The target was a glycosyltransferase family 2 protein from Bacteroides thetaiotaomicron.

Target sequence, possibly a single domain: MPEITVLMPVRNGEKYIKDAINSVLRQTLTDFELLIIDDGSTDRTVEIIQGYTDQRIRLEKREHQFIPNLNEGIKLASAPYIARMDADDIMHTERLRIQLKRMKKKSGYHSMRHVG

Starting nanobody, numbered sequentially along the chain: QVQLVESGGGLVQSGDSLRLSCTASGRISSFILMGWYRQAPGKRRELVADITDDGDTRYADSVKGRFTISRDNTKDTVYLQMNSLKPEDTAVYYCNALGSRSYKPYWGKGTQVTVSS

Here is the predicted structure of the unmutated complex.
């Protein structure tokens, strides 16, 4: 069971999704799940994601909906800690190590599952 | 908005010491992590040391025992004391910080350290 889930919602991200995924795969903390929620992309986004063989990547495809698919992603996450990441961002190489450490300090605060 | 400004670089002899400092300026937010990376010609940028806002430190093996990182949270400043410098420490040293709430990275422009034999 991974220590932390990176939750990445995406829609029509063909121009940036590769850089985002690569930045997560290069994290110094390695014990993570990358959960990508595709919100009905119509471009090459899904094709690009499916080209990765890294077993830490998990793709969940959904029809595009007004209600954010983020809440469903939180329920699907395998890890006790969740780090949200936009598909058009680049994650600092130390972010997961530092974010997980801080979230563990707050683990008793008001929640059984922690999102940050 | 936020700028990291390095100082303290220069040309020194093998065995000398230098102290680098980096101050965050602009509209200040708190930083959960501040640190130093370096890049020598023809090499990839590598971590030298980092330090959390509560004082936990980490060092590259190549600098352990010679370099000391510290920070002053009241001034948003991180320091790198570099003792027993070697020619292989020659590099551009970059300040780096990670925002406490956003986890947004900030990078300085770098300061040159050159260690002659």
């Amino acid at each position: 069971m991974p220590e932390i889930t990176v939750l990445m919602p995406v829609r029509n991200g063909e121009k940036y999704i590769k850089d985002a995924i690569n930045s997560v795969l290069r994290q110094t903390l390695t014990d993570f799940e990358l959960l990508i929620i595709d919100d009905g992309s119509t471009d090459r986004t899904v094709e690009i994601i499916q080209g990765y063989t890294d077993q830490r990547i998990r793709l969940e495809k959904r029809e595009h909906q007004f209600i954010p698919n983020l809440n469903e992603g939180i329920k699907l996450a395998s890890a006790p800690y969740i780090a949200r990441m936009d598909a058009d961002d680049i994650m600092h190489t130390e972010r997961l190590r530092i974010q997980l450490k801080r979230m563990k300090k707050k683990s008793g605060y008001h929640s059984m599952r922690h999102v940050g | 908005q936020v700028q990291l400004v390095e100082s303290g670089g220069g040309l020194v002899q093998s065995g000398d010491s230098l102290r680098l400092s980096c101050t965050a300026s602009g509209r200040i937010s708190s930083f959960i992590l501040m640190g130093w990376y370096r890049q020598a010609p023809g090499k990839r940028r590598e971590l030298v040391a980092d330090i959390t806002d509560d004082g936990d430190t980490r060092y590259a093996d190549s600098v352990k025992g010679r370099f000391t990182i510290s920070r002053d949270n009241t001034k948003d400043t991180v320091y790198l004391q570099m003792n027993s410098l070697k020619p292989e420490d020659t590099a551009v040293y970059y300040c780096n910080a990670l925002g406490s709430r956003s986890y947004k990275p900030y990078w300085g422009k770098g300061t040159q350290v050159t260690v002659s034999s």

All structures and outcomes described here were computed, and none was measured in an experiment.

The first design carried D50T in CDR2, and predicted affinity held at about that of the starting nanobody, which remained the reference. Binder D50 had formed a salt bridge with target R97 while lying near the like-charged E94. The neutral threonine only grazed R97. Losing an attraction and a repulsion together may have left little net change.

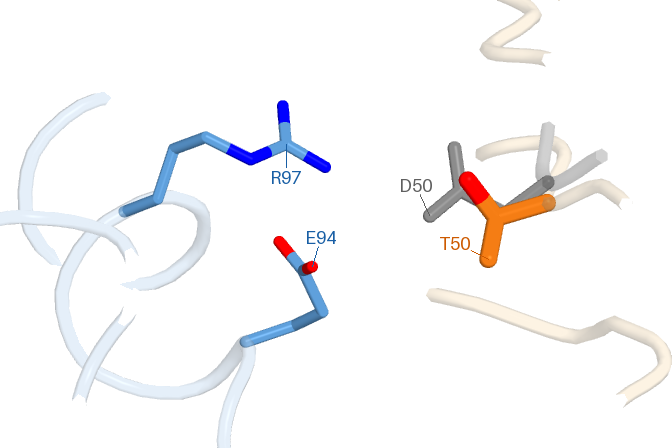
D50T is shown with target E94 and R97, with the old side chain in gray, the new one in orange and target residues in blue. These views use one predicted model apiece and draw its polar contacts as dashes; only those that persist from model to model count as bonds in the text.

For T52A/D56G/L98D, predicted affinity was far lower than the reference's, and the edits were dropped. In CDR2, T52 had lightly touched target I98 and K101, and D56 had formed a salt bridge with K101. In CDR3, L98 had rested against target H92 and I98. The variant had no reliable pose. Removing a charge pair and putting a carboxylate at a nonpolar contact were both plausible costs, but could not be separated.

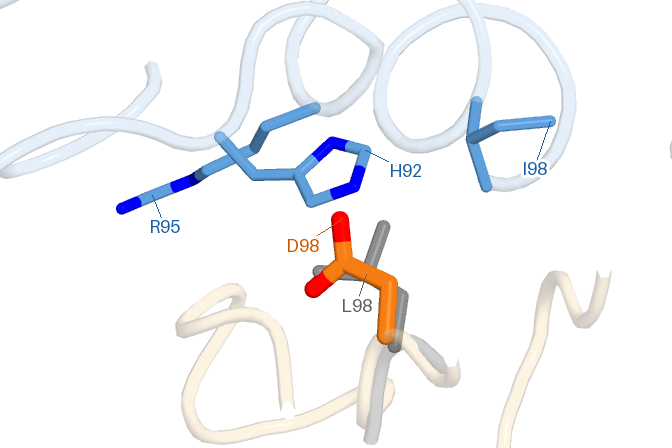
L98D is shown with target H92, R95 and I98, with the variant laid onto the earlier design's pose.

Taken on its own, Y103R appeared to disfavor binding in the model and was not kept. This CDR3 tyrosine had lain against R95 and Q99 on the target helix. With arginine, the nanobody could not be placed confidently. The edit probably hurt by exchanging a broad ring for a positive charge beside target R95.

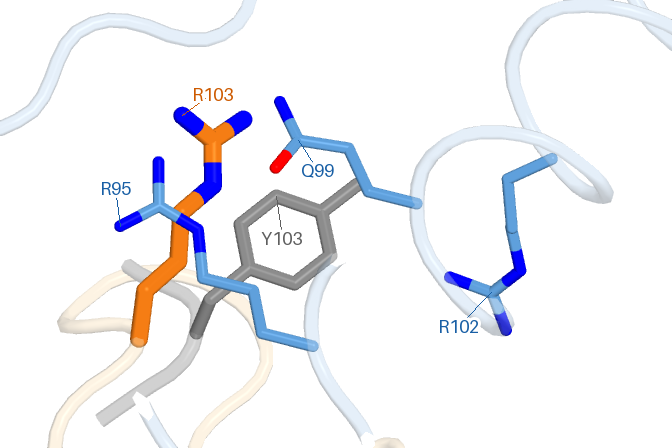
Y103R is shown with target R95, Q99 and R102.

As a result of R58K in CDR2, predicted affinity increased, and this design became the reference. Like the arginine, the lysine formed a salt bridge with target E94 and packed against R97 despite their shared positive charge. The unchanged contacts did not explain the gain.

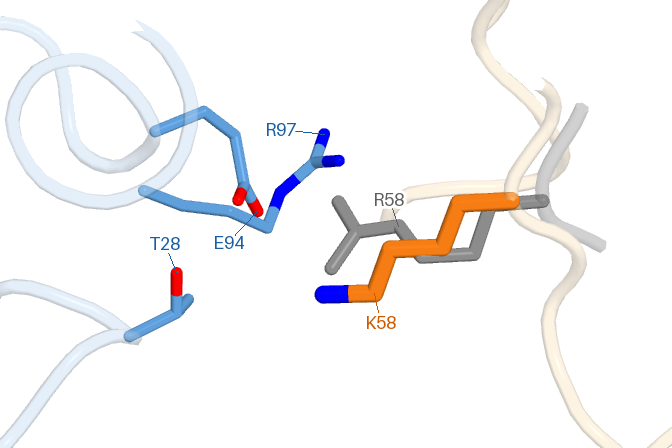
R58K is shown with target T28, E94 and R97.

The L98N design had much lower predicted affinity and was discarded. In the reference, binder L98 sat against H92, in a target loop just before the helix. The asparagine variant yielded no dependable pose. Asparagine is near leucine in size but polar, which suggested that this contact needed a hydrocarbon surface.

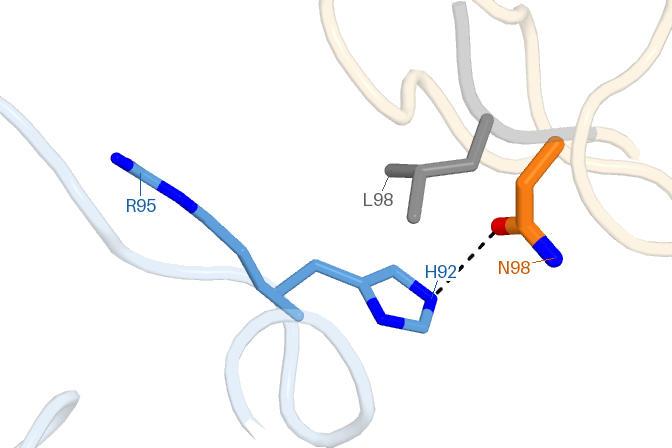
L98N is shown with target H92 and R95.

Taken together, L98I/Y103N/P105N appeared to disfavor binding strongly in the model, so the reference stood. Binder L98 and P105 had both contacted target H92, and Y103 had covered R95 and Q99. No convincing complex emerged. Isoleucine conserved nonpolar character whereas the asparagines replaced rings with small amides, although the result could not be assigned to any one edit.

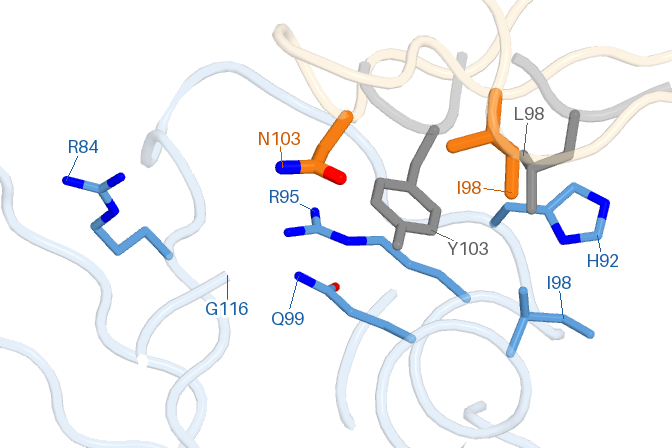
Y103N and L98I are shown with nearby target residues, including H92, R95, I98 and Q99.

With K58T/Y103D, predicted affinity fell sharply, and neither edit was retained. Threonine could not reproduce the salt bridge from binder K58 to target E94, and aspartate lacked the ring that Y103 had laid against R95 and Q99. An acid near R95 might have seemed complementary, but the combination gave no trustworthy pose.

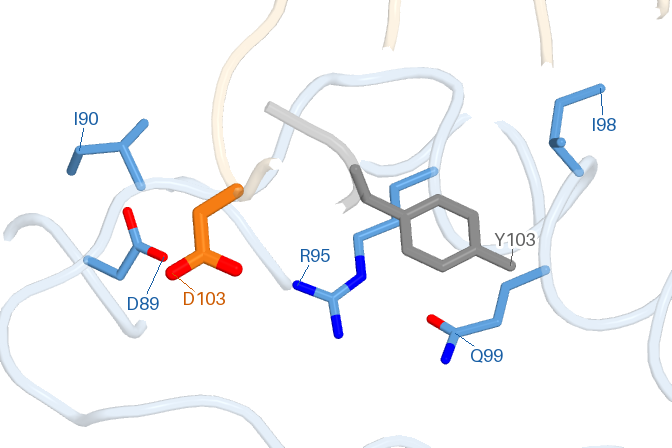
Y103D is shown with target residues including R95, I98 and Q99, with the variant laid onto the earlier design's pose.

For I28L/M34V/P105D, computed affinity was far below the reference's, and the design was set aside. Binder I28 and M34 in CDR1 had made no consistent target contact, whereas P105 had touched target H92. The variant's placement was uncertain. Losing proline may have removed packing and loosened CDR3, though the CDR1 edits could also have disturbed the nanobody's own structure.

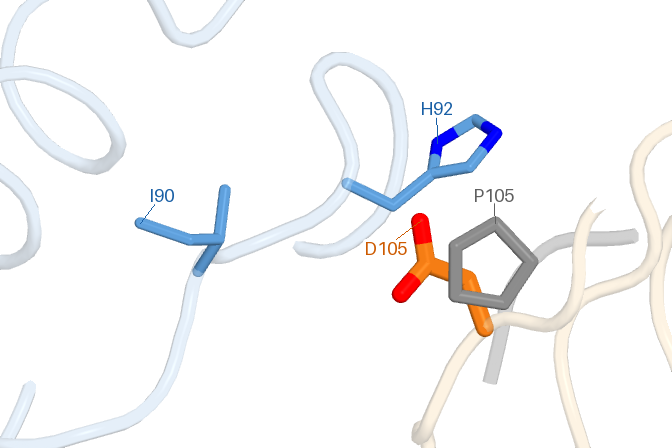
P105D is shown with target I90 and H92.

On its own, L98R was predicted to weaken binding greatly and was not adopted. The leucine's contact with target H92 gave way to a model with no settled pose. Arginine brought a long, positive side chain near target R95. As with asparagine, the likely problem was a polar group where nonpolar packing was preferred.

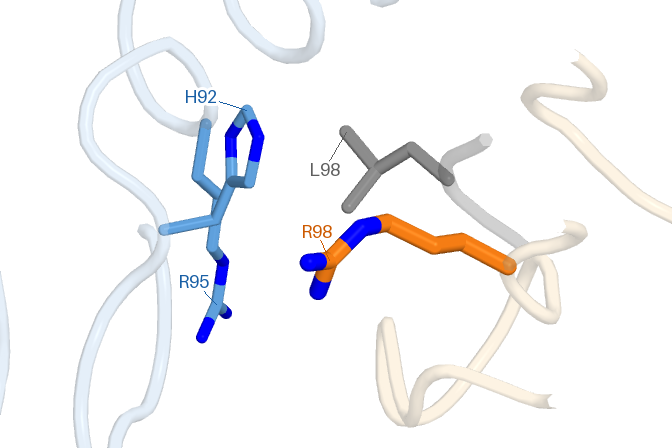
L98R is shown with target H92 and R95.

As a result of N96D/L98I in CDR3, predicted affinity rose, and both edits entered the reference. Binder D96 kept the asparagine's hydrogen bond to target H92, and binder I98 kept the leucine's packing against it. Elsewhere, binder D54 gained a salt bridge to target R102. Added negative charge may have suited this basic surface, and the branched isoleucine may have fitted better, but their contributions were not separated. Evidently L98I could be accommodated, which cast suspicion on the asparagines that had accompanied it earlier.

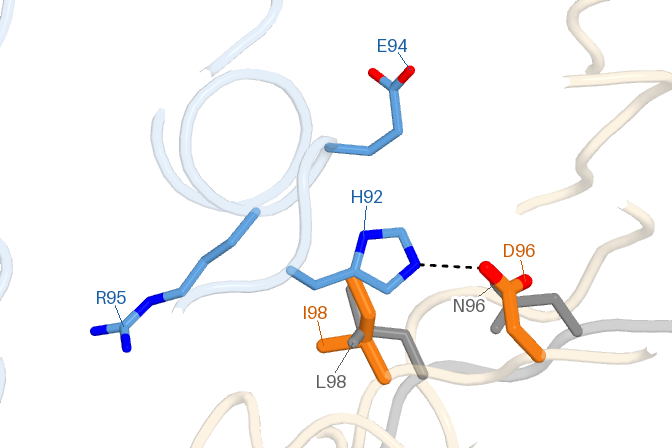
L98I and N96D are shown with target H92, E94 and R95.

The I32Y/Y103H design showed far lower predicted affinity and was abandoned. Binder I32 in CDR1 had fitted against target I98 and R102, and Y103 against R95 and Q99. The model found no reliable arrangement for the variant. Tyrosine may have crowded the first site, or the smaller, more polar histidine may have covered the second poorly.

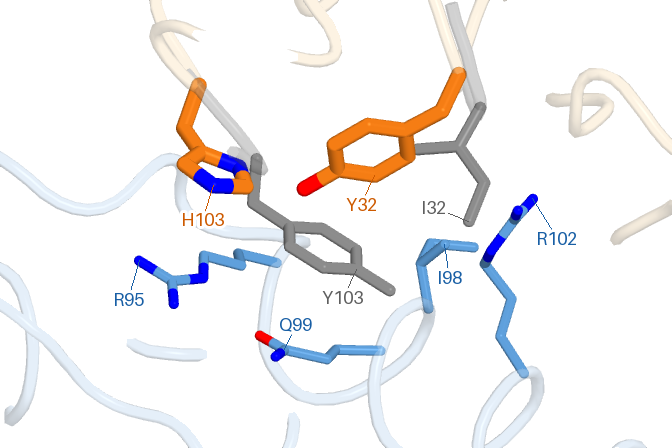
I32Y and Y103H are shown with target R95, I98, Q99 and R102.

As a group, D54Y/K58Q/D96N appeared to disfavor binding in the model, and the reference was unchanged. In CDR2, Y54 packed against target K105, where the aspartate had formed salt bridges with R102 and K105. Binder Q58 lay against target R97 and hydrogen-bonded to E94 in place of the lysine's salt bridge. Binder N96 still hydrogen-bonded to target H92. Each position thus stayed in contact but lost its charge, suggesting that neutral contacts were collectively poorer substitutes.

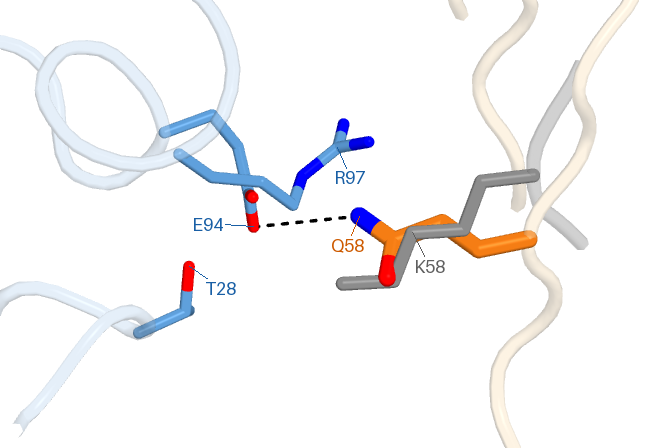
K58Q is shown with target T28, E94 and R97.

With D54T/K58R/Y103M, predicted affinity dropped steeply, and the edits were not carried forward. Threonine removed the charge that binder D54 had presented to target R102 and K105, and flexible methionine replaced the ring against R95 and Q99. No credible pose resulted. Arginine at binder position 58 had already paired with target E94 in the starting design, so the other edits were the likelier causes.

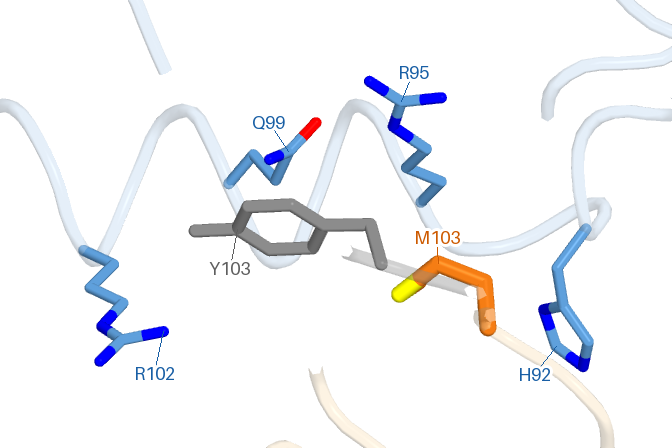
Y103M is shown with target H92, R95, Q99 and R102.

For K58L, predicted affinity was lower, and lysine stayed in the reference. Leucine packed against target R97 and avoided the like-charge repulsion, but gave up the salt bridge to E94. With this edit isolated, the attraction to E94 seemed to be worth more than relief from R97.

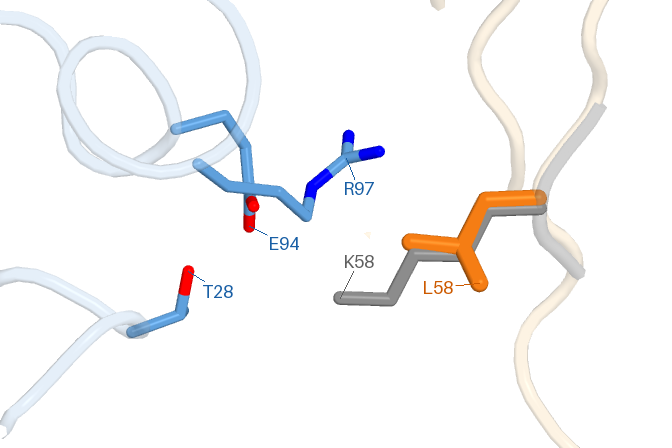
K58L is shown with target T28, E94 and R97.

Taken alone, L33Y in CDR1 appeared to favor binding in the model and was adopted into the reference. The leucine had contacted only target I98, whereas tyrosine reached H92 and E94 as well. Binder I98 also gained packing against target E94, and framework W107 met target I90, although binder D54 lost its salt bridge to R102. The larger ring probably filled space where the target's loop joined its helix, outweighing that loss.

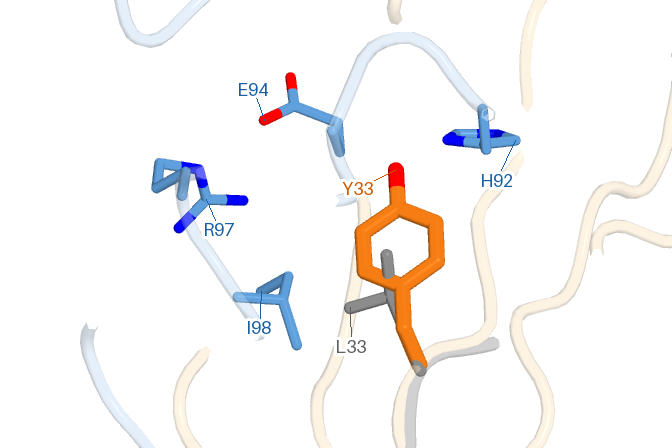
L33Y is shown with target H92, E94, R97 and I98.

As a result of Y103I, predicted affinity decreased greatly, so the tyrosine was kept. The isoleucine variant had no well-defined pose to replace the packing on target R95 and Q99. Hydrophobicity alone was apparently insufficient here, and the tyrosine's flat face, reach or hydroxyl probably mattered.

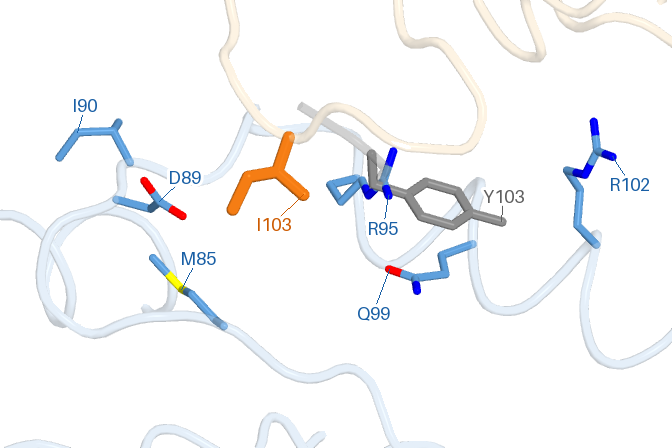
Y103I is shown with target residues including R95, Q99 and R102.

The Y33V/I98L/Y103L design fell far below the reference in predicted affinity and was discarded. Binder Y33 had spanned target H92, E94 and I98, binder I98 had contacted H92, E94 and R95, and Y103 had covered R95 and Q99. The variant could not be positioned with confidence. Leucine at binder position 98 had served in earlier references, so shrinking the tyrosines to aliphatic residues was the more likely cost.

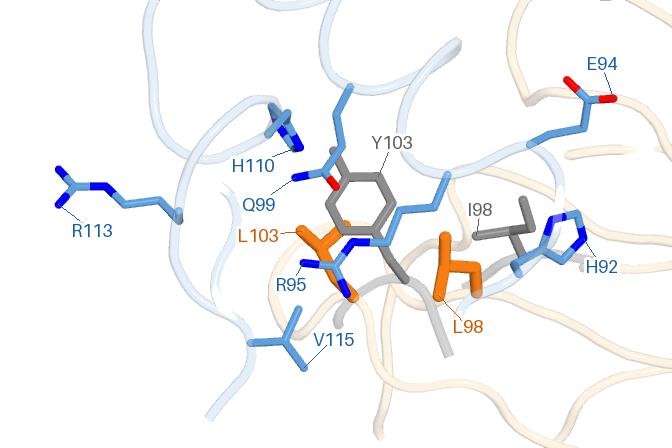
Y103L and I98L are shown with target residues including H92, E94, R95 and Q99.

In combination, D53Q/K58R/S100A appeared to favor binding in the model, and this design became the reference. In CDR2, Q53 made no lasting target contact, whereas D53 had formed a salt bridge with R102. In CDR3, S100 had lacked a stable contact, but A100 formed a backbone hydrogen bond to target R102, and binder Y103 gained a hydrogen bond to the same arginine. Binder R58 preserved the salt bridge to target E94 and packed against R97. Target R102 thus seemed to have traded a CDR2 partner for CDR3 partners. No edit could be credited individually, and lysine had earlier outperformed arginine at position 58.

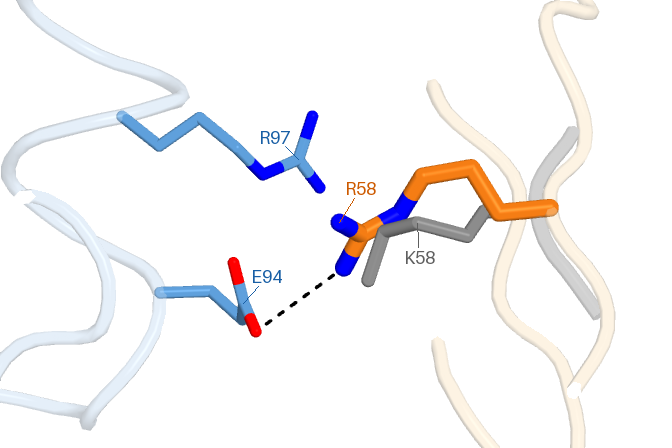
K58R is shown with target E94 and R97.

This was the best design overall, with a confidently modelled interface and predicted binding far better than at the start. It carried L33Y/D53Q/N96D/L98I/S100A, with position 58 restored to arginine.

Final sequence: QVQLVESGGGLVQSGDSLRLSCTASGRISSFIYMGWYRQAPGKRRELVADITQDGDTRYADSVKGRFTISRDNTKDTVYLQMNSLKPEDTAVYYCDAIGARSYKPYWGKGTQVTVSS

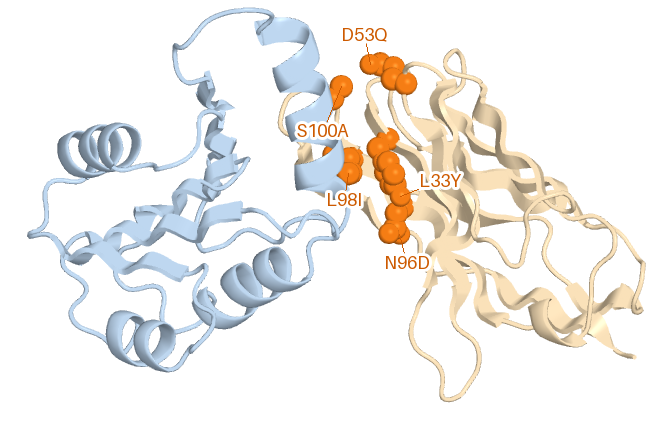
The whole final complex is shown with the target in pale blue, the binder in pale orange and side chains that differ from the start as orange spheres.

The predictions favored a binder that covered the target's I90 to H92 loop and the adjoining basic helix with close packing, supported by complementary charges. On the binder, they favored tyrosine at 103 against target R95 and Q99, tyrosine at 33 across H92, E94 and I98, and a branched nonpolar residue at 98 against H92. The best design also retained I32 against target I98 and R102, and P105 against H92, though neither was edited alone.

Among polar contacts, the predictions favored lysine or arginine at binder position 58 for target E94. The best design placed binder D54 and D56 opposite target K105 and K101, offered D96 as a hydrogen-bond partner for H92, and engaged R102 through CDR3. Not every salt bridge appeared necessary, since those from binder D50 and D53 could be given up. The predictions argued against replacing Y103, putting polar or charged residues at binder position 98, or removing the positive charge at 58.